Antibody variants against an Oceanospirillaceae heme-binding protein

A helical glutamine, touched by both chains of the starting antibody, was the landmark of this site on a heme-binding protein from Oceanospirillaceae. Around it lay acidic side chains, nonpolar patches and several loops. All structures and binding effects described here came from computation rather than measurement.

Target sequence, possibly one domain of the protein: MTTAAIQQTVAATESAIQLCMAAMEQAKSLQIQICVCVVDLAGEPLAAIRMNGAPLISPEVARKKAFTAVSFGKPTLDWQTNLANRQNVLLGLQSEPNFTFLGGGLPIKVNDTVVGAIGVSGGNEQQDIECATHAIQSVFHNN

Starting antibody Fv: VH: EVQLVESGGGLVQPGGSLRLSCAASGFNFSYLYMSWVRQAPGKGLEWVSLITTDSSTNYADSVKGRFIISRDNSKNTLYLQMNSLRAEDTAVYYCARIYGLTYLDVWGQGTTVTVSS VL: DIQLTQSPSFLSASVGDRVTITCRASQGVSDYLAWYQQKPGKAPKLLIYGASTLYSGVPSRFSGSGSGTEFKLTISSLQPEDFATYYCQQIDLNLRITFGQGTRLEIK

Structure prediction before any mutation:
């Protein structure tokens, strides 16, 4: 028997807005200006922000980080790890317009199920990851 | 408040086994990488193992094949199974979280493992 | 694995002194370099991450600098509570972590 349809849990818009705000608060404490993009399971933005002064490229890079993280269900930085075992895959994926291995994209999970992702760009790689991490920890604490 | 509490240390003979646990609270454990770091008496810090959010693992060469890191996200608990213990494994074992995928910002107080006849 | 070598291994200094500890890597590392302070009988505490970013709650007299193979931790005016052992730490792109051997800082 073939299942005709499935149900999927996706990130709520209200949570996406809270994630953007929490990432921005962390960016302020680091004295950097970032862009944030939170996407649903289809990789479509639910919410995005651009802080004044963020680099011109940052909105697109944040979106790519979120898209990549939701596509594979893992942090974008993971693509940089264990490079000896992933070089052929990375070479193949670099031609994809929405793919990035730059750190700062994190999947959003509820009960181990991916429901969306957040992407941050505007600081250095570690700062971008920190802002994304802080956002998730602030919004989903004790959920 | 963020806390990590290690347990399971003790005295064990060479060749024996121990399982360490680290109970995490005050943060969303399932989103962060975790690590074990040890310190032999009078010596410096030595990284032991790391586990990612999807349970991929990495080990220091000195413990690879003998130690197994694992996590149970439903219990907010990190584990270290230590097998084939040697005298040089004697140390305080710290549990640490890796914030932002890159730095160890919160550490437990440690649990002591002593391997001797 | 990347080896981290700290110099000096031991340092005696007076309150108010400017102190610099150097961490040298056996090959180039990214800016994923951190500094930790450890007092006897206590767990390490994070001071600096990303080579130069001060961790929340750490006094501004601590600073980090460097890139590539050479990194420095500086305490601009040493305080009595700064007597401790200091470690540098890196994490590489394969998620392998190494620590420097440590620098013990004692009051003169």
């Amino acid at each position: 028997m073939t299942t005709a349809a499935i149900q999927q849990t996706v990130a709520a818009t209200e949570s996406a807005i809270q994630l953007c705000m929490a990432a921005m608060e962390q960016a302020k404490s680091l004295q950097i200006q970032i862009c944030v993009c939170v996407v649903d399971l289809a990789g479509e933005p639910l919410a995005a922000i651009r802080m004044n002064g963020a680099p011109l490229i940052s909105p697109e890079v944040a979106r790519k980080k979120a898209f990549t993280a939701v596509s594979f269900g893992k942090p974008t930085l993971d693509w940089q790890t264990n490079l000896a075992n992933r070089q052929n895959v990375l070479l193949g994926l670099q031609s994809e317009p929405n793919f990035t291995f730059l750190g700062g994209g994190l999947p959003i999970k509820v009960n181990d199920t991916v429901v969306g992702a957040i992407g941050v760009s505007g600081g250095n790689e570690q700062q971008d990851i920190e802002c994304a991490t802080h956002a998730i920890q602030s919004v989903f604490h004790n959920n | 408040e963020v806390q990590l509490v290690e347990s399971g240390g003790g005295l064990v003979q060479p060749g024996g086994s121990l399982r360490l646990s680290c109970a995490a609270s005050g943060f969303n454990f399932s989103y962060l990488y975790m690590s074990w770091v040890r310190q032999a008496p009078g010596k410096g810090l030595e990284w032991v193992s790391l586990i990612t959010t999807d349970s991929s693992t990495n080990y220091a060469d000195s413990v690879k094949g003998r130690f197994i890191i694992s996590r149970d996200n439903s219990k907010n608990t990190l584990y270290l199974q230590m097998n084939s213990l040697r005298a040089e494994d004697t140390a305080v074992y710290y549990c640490a979280r890796i914030y932002g995928l890159t730095y160890l910002d919160v550490w437990g107080q440690g649990t002591t493992v002593t391997v001797s006849s | 694995d990347i080896q981290l070598t700290q110099s000096p291994s031991f340092l005696s200094a007076s309150v108010g002194d400017r102190v610099t500890i150097t961490c040298r890597a056996s090959q180039g590392v990214s800016d994923y370099l951190a500094w930790y302070q450890q007092k006897p009988g206590k767990a390490p505490k994070l001071l600096i991450y990303g080579a130069s970013t001060l961790y929340s709650g750490v006094p501004s007299r601590f600073s980090g600098s460097g890139s590539g193979t050479e990194f420095k931790l500086t305490i601009s005016s040493l305080q009595p509570e700064d007597f401790a052992t200091y470690y540098c730490q890196q994490i590489d792109l394969n998620l392998r972590i190494t620590f420097g051997q440590g620098t013990r800082l004692e009051i003169k």

Numbering is sequential along each chain, rather than by an antibody scheme. Each trial was compared with the parent, the best design up to that point.

Trial 1. Light-chain Thr53 to Trp in CDR-L2, with light-chain Leu93 to Phe in CDR-L3, was predicted to impair binding severely. The tryptophan reached target Gln127, where threonine had only grazed target Leu30. The phenylalanine gave up leucine's contact with target Gln80 and made a backbone hydrogen bond to target Thr81, while light-chain Asn94 lost its bond to the backbone of target Asn82. The larger rings may have fitted poorly, but neither could be blamed alone. Both were discarded.

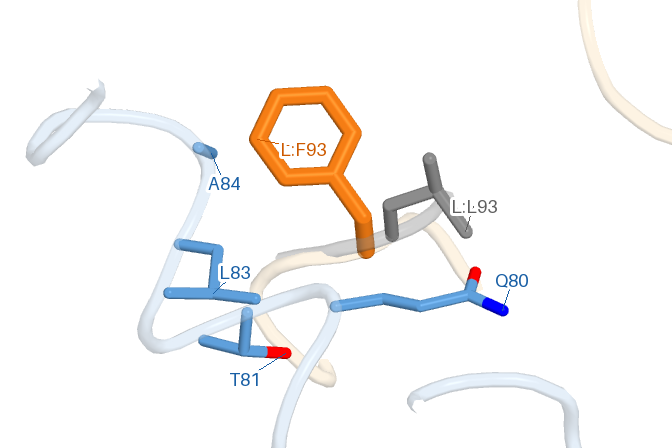
Light-chain Leu93 to Phe near target Gln80 and Thr81, with the old side chain gray, the new one orange and target residues blue. The close-ups each come from a single predicted structure, whose polar contacts are dashed; the discussion ignores those that don't recur across predictions.

Trial 2. With light-chain Leu95 to Lys in CDR-L3, predicted affinity rose. Leucine had rested against target Thr81, whereas lysine formed a salt bridge with target Asp78. Heavy-chain Leu101 also gained contact with target Leu106, although light-chain Gly50 and Asn94 lost hydrogen bonds. A flexible, positive side chain probably suited this acidic neighborhood better than a hydrocarbon did. This design became the parent.

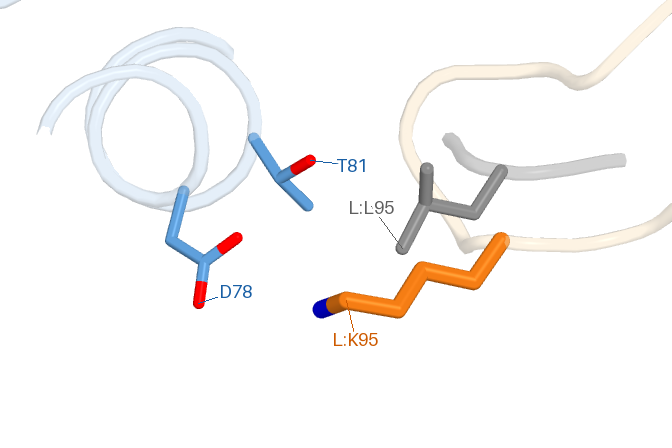
Light-chain Leu95 to Lys beside target Asp78 and Thr81.

Trial 3. Heavy-chain Gly100 to Phe and Tyr103 to Phe, both in CDR-H3, made the modelled interaction much weaker. Glycine had barely reached the target helix, and the new ring lay against target Glu130 and Thr133. Phenylalanine at heavy-chain 103 lacked tyrosine's hydroxyl and largely withdrew from target Gln126, and heavy-chain Leu101 lost target Leu106. Crowding of the loop or removal of a polar group could explain the result. The parent was kept.

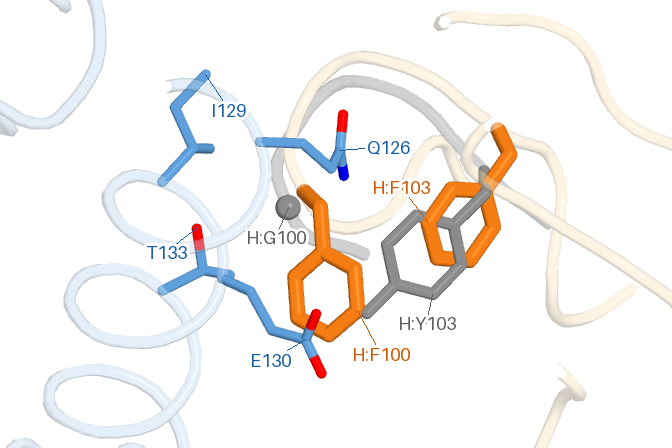
Heavy-chain Gly100 to Phe and Tyr103 to Phe near target Gln126, Glu130 and Thr133.

Trial 4. Heavy-chain Asn28 to Phe in CDR-H1, paired with light-chain Gly50 to Ser in CDR-L2, greatly underperformed in silico. Phenylalanine lay against target Phe140 and His141 and retained the backbone bond to target Gln137, but it could not replace asparagine's hydrogen bond to the backbone of target Phe140. Serine, like glycine, only brushed target Gln126. Heavy-chain Leu101 and light-chain Tyr32 also lost some packing. The missing hydrogen bond was a plausible but unisolated cause, and neither mutation was retained.

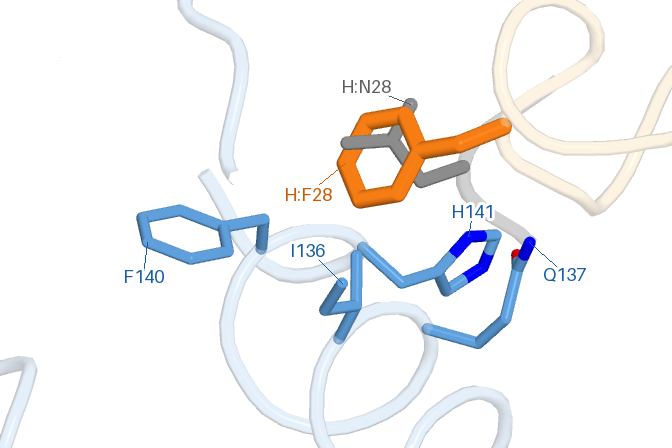
Heavy-chain Asn28 to Phe beside target Gln137, Phe140 and His141.

Trial 5. After heavy-chain Gly100 to Pro and Leu101 to Glu in CDR-H3, predicted binding was sharply reduced. Leucine had covered a nonpolar patch formed by target Pro75, Leu77, Leu106 and Ile129. Glutamate kept most of those neighbors but brought a negative charge onto the patch, close to target Asp78, probably incurring both repulsion and a cost for shedding water. Proline added contact with the helix but may have constrained the loop, and heavy-chain Tyr99 lost its packing against target Gln137. The pair was dropped.

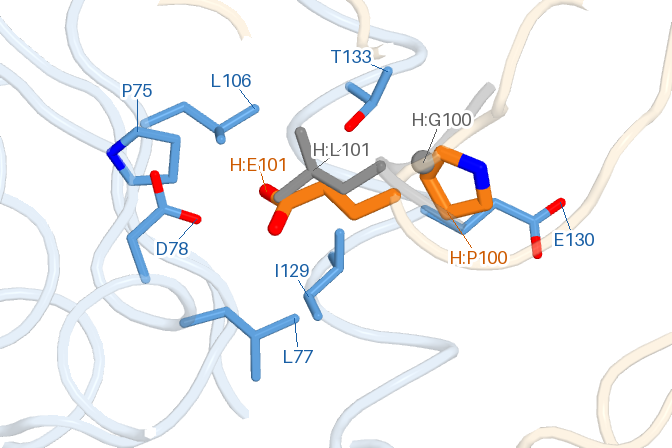
Heavy-chain Gly100 to Pro and Leu101 to Glu among target Pro75, Leu77, Asp78, Leu106 and Ile129.

Trial 6. Heavy-chain Tyr31 to Ile in CDR-H1 and light-chain Lys95 to His in CDR-L3 left predicted binding essentially unchanged. Tyrosine had touched target Ile108, Lys109, Ile136 and Phe140 and bonded to the Lys109 backbone, whereas isoleucine met only target Ile136 and Gln137. Histidine lost the salt bridge to target Asp78. New contacts may have compensated, including backbone hydrogen bonds from heavy-chain Thr53 to target Lys109 and from light-chain Gly50 to target Gln126. The parent stood.

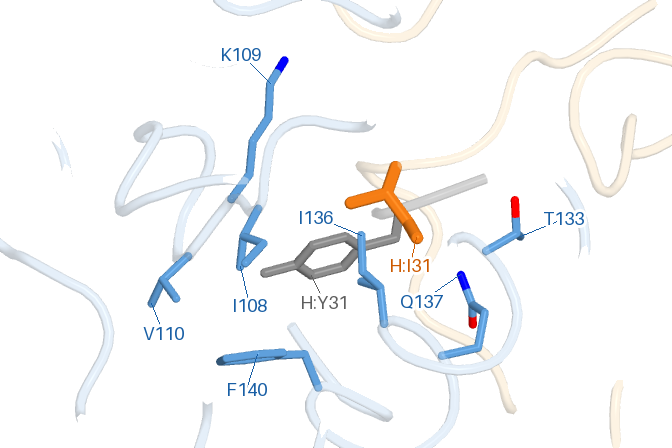
Heavy-chain Tyr31 to Ile near target Lys109, Ile136, Gln137 and Phe140.

Trial 7. Light-chain Gly50 to Leu in CDR-L2, combined with light-chain Leu93 to Phe, caused predicted affinity to fall steeply. The new leucine pressed against target Gln126, and heavy-chain Gly100 gained a backbone bond there, but light-chain Tyr32 lost its packing against target Glu125. Phenylalanine kept the backbone bond to target Thr81 while losing leucine's close fit with target Gln80 and Thr81. Its recurrence from trial 1 made it a suspect, though it was never tested alone. Neither mutation was carried forward.

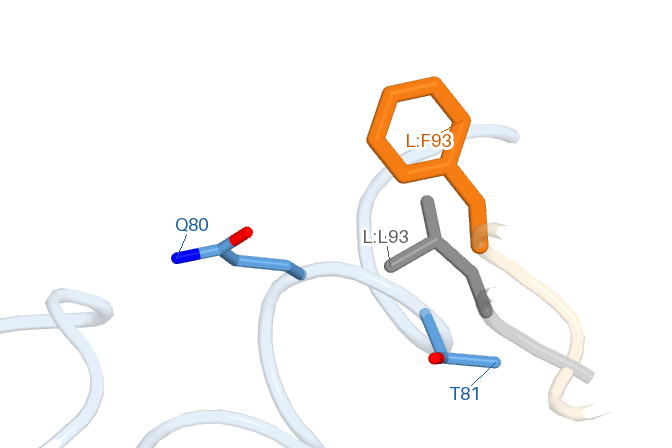
Light-chain Leu93 to Phe beside target Gln80 and Thr81.

Trial 8. Heavy-chain Thr102 to Ser in CDR-H3 made little difference to predicted binding. Serine preserved the hydrogen bond to target Gln126, although packing against that glutamine was lost here and at heavy-chain Tyr103 and light-chain Tyr49. Threonine's methyl group therefore seemed dispensable. The parent remained in place.

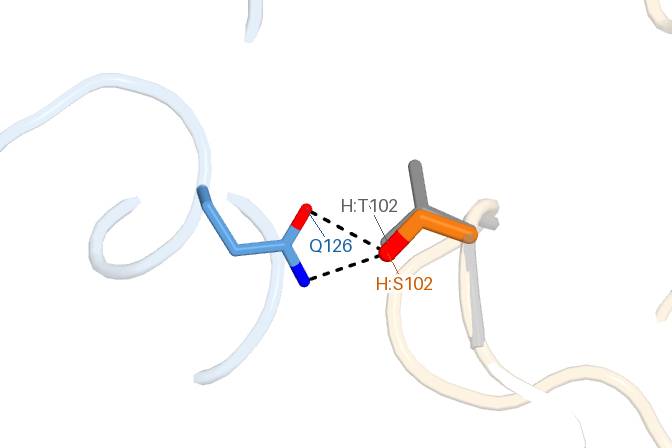
Heavy-chain Thr102 to Ser next to target Gln126.

Trial 9. The modelled interaction became far weaker with heavy-chain Phe27 to His in CDR-H1 and Thr102 to Met in CDR-H3. Both residues tried at heavy-chain 27 made only glancing target contact. Methionine still lay against target Gln126 but had no hydroxyl to bond with it. Heavy-chain Asn28 also lost its bond to target Phe140, and heavy-chain Tyr99 and Leu101 lost some packing, suggesting that both loops had been disturbed. These mutations were set aside.

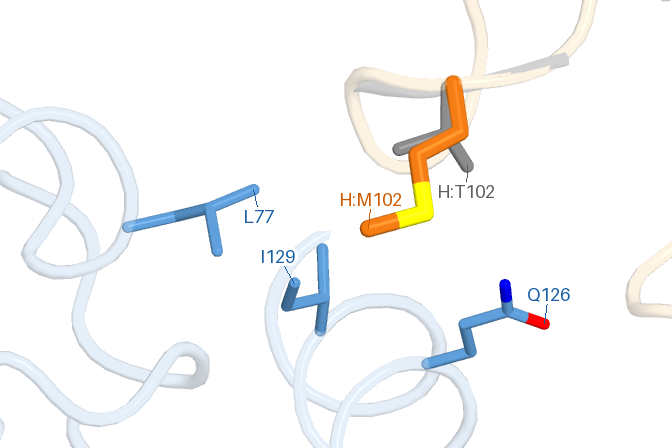
Heavy-chain Thr102 to Met near target Leu77, Gln126 and Ile129.

Trial 10. Heavy-chain Gly100 to Ala together with Thr102 to Ser was predicted to improve binding. Alanine settled against target Ile129 and Glu130, where glycine had made scant contact. Serine only skimmed target Gln126 in this model, and heavy-chain Leu101 lost target Leu106. Because serine alone had been neutral on the same parent, alanine was the likely source of the gain. Its methyl group may have filled a space poorly suited to phenylalanine or proline. Both mutations entered the parent.

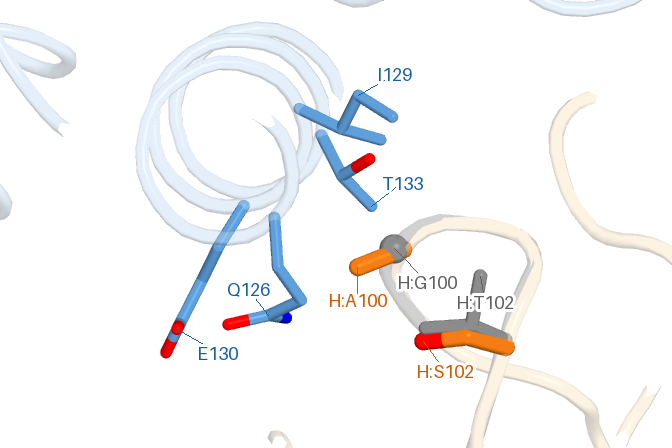
Heavy-chain Gly100 to Ala and Thr102 to Ser against target Gln126, Ile129 and Glu130.

Trial 11. Predicted binding was about the same after light-chain Tyr32 to Phe in CDR-L1 and Asn94 to Thr in CDR-L3. The ring lost its hydrogen bond to target Glu125, stayed against target Gln126 and Ile129, and gained target Leu77, perhaps an even exchange. Threonine, like asparagine, scarcely met target Thr81. The parent was retained.

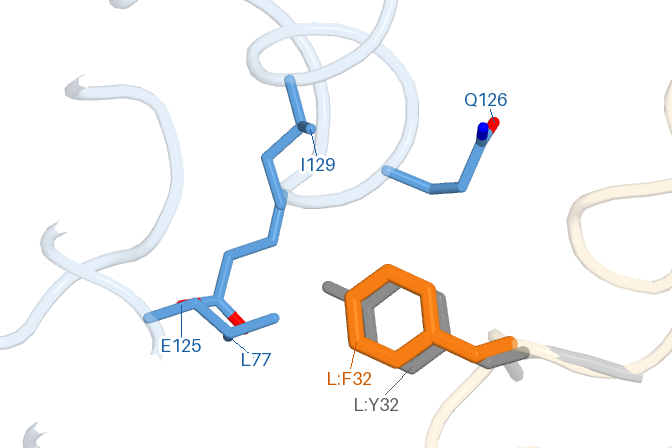
Light-chain Tyr32 to Phe among target Leu77, Glu125, Gln126 and Ile129.

Trial 12. Light-chain Asn94 to Ser, on its own, had no clear effect on predicted affinity. Both side chains made only marginal contact with target Thr81, consistent with a peripheral position that tolerated small polar residues. Serine was not adopted.

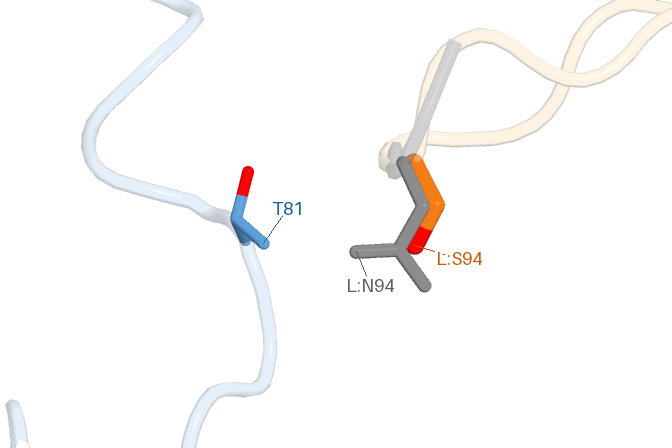
Light-chain Asn94 to Ser near target Thr81.

Trial 13. Heavy-chain Tyr31 to Ser in CDR-H1, with light-chain Tyr49 to Trp in the framework, outperformed the parent in silico. Serine surrendered tyrosine's broad packing and its bond to the backbone of target Lys109. Tryptophan lost a hydrogen bond to target Glu130 but stayed against that residue and target Gln126, while extending to target Leu30 and Gln127. The wider ring may have supplied the gain, although relief of crowding at heavy-chain 31 could not be excluded. Both were carried forward.

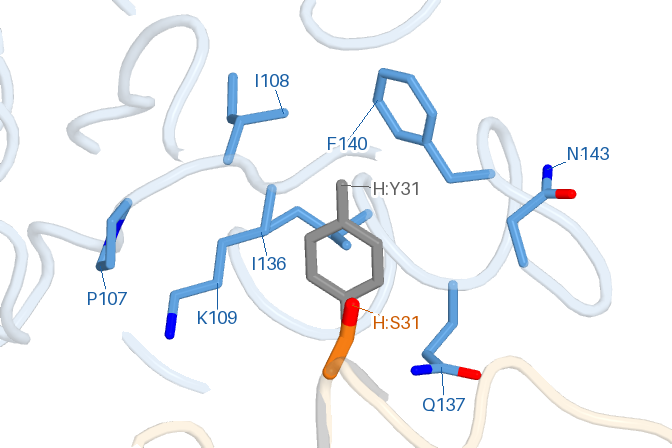
Heavy-chain Tyr31 to Ser near target Lys109, Ile136, Gln137 and Phe140.

Trial 14. Heavy-chain Leu32 to Ile in CDR-H1 left the modelled interaction about as strong as before. Either isomer rested against target Gln137, so the position of the branch appeared to matter little. Leucine was kept.

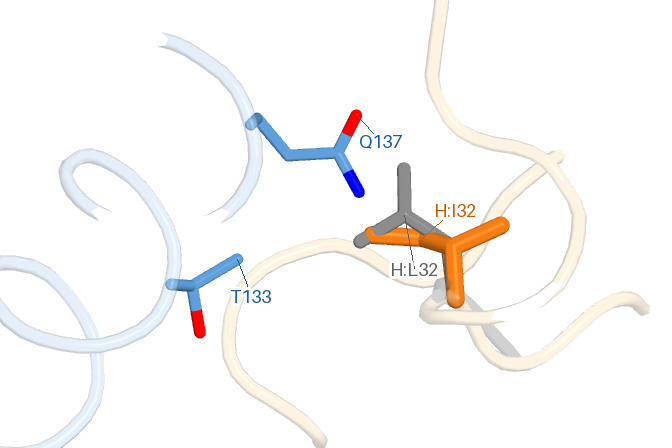
Heavy-chain Leu32 to Ile beside target Thr133 and Gln137.

The best design came from trial 13 and carried heavy-chain Ser31, Ala100 and Ser102 with light-chain Trp49 and Lys95. Its predicted binding was far stronger than that of the starting antibody, and its interface was modelled with confidence.

Final sequence: VH: EVQLVESGGGLVQPGGSLRLSCAASGFNFSSLYMSWVRQAPGKGLEWVSLITTDSSTNYADSVKGRFIISRDNSKNTLYLQMNSLRAEDTAVYYCARIYALSYLDVWGQGTTVTVSS VL: DIQLTQSPSFLSASVGDRVTITCRASQGVSDYLAWYQQKPGKAPKLLIWGASTLYSGVPSRFSGSGSGTEFKLTISSLQPEDFATYYCQQIDLNKRITFGQGTRLEIK

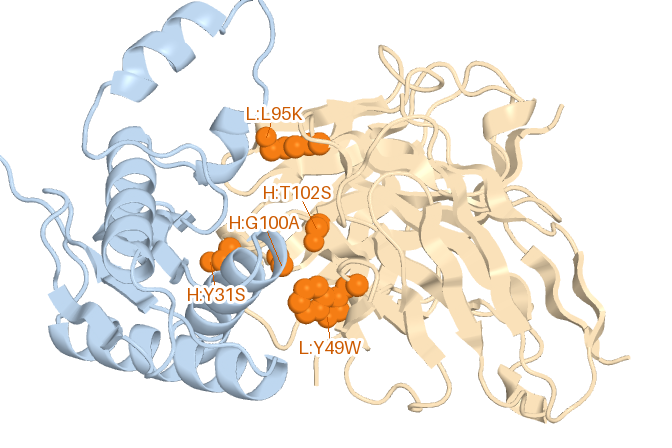
The final complex, with the target pale blue, the binder pale orange and side chains that differ from the start shown as orange spheres.

The predictions favored close coverage of the target helix from Glu125 to Gln137: a small alanine at heavy-chain 100, a nonpolar leucine at heavy-chain 101, and aromatic rings at heavy-chain 99 and light-chain 32 and 49. Polar partners completed the final model, with heavy-chain Ser102 bonding to target Gln126, heavy-chain Tyr103 to target Glu130, and heavy-chain Asn28 to the backbone of target Phe140. Lysine was preferred to leucine at light-chain 95, opposite target Asp78, though its salt bridge was not indispensable. Heavy-chain 31 and light-chain 94 appeared tolerant.

On evidence from paired mutations, the predictions disfavored negative charge at heavy-chain 101, phenylalanine or proline at heavy-chain 100, phenylalanine at light-chain 93, larger residues at light-chain 50, and nonpolar replacements at heavy-chain 28, 102 and 103.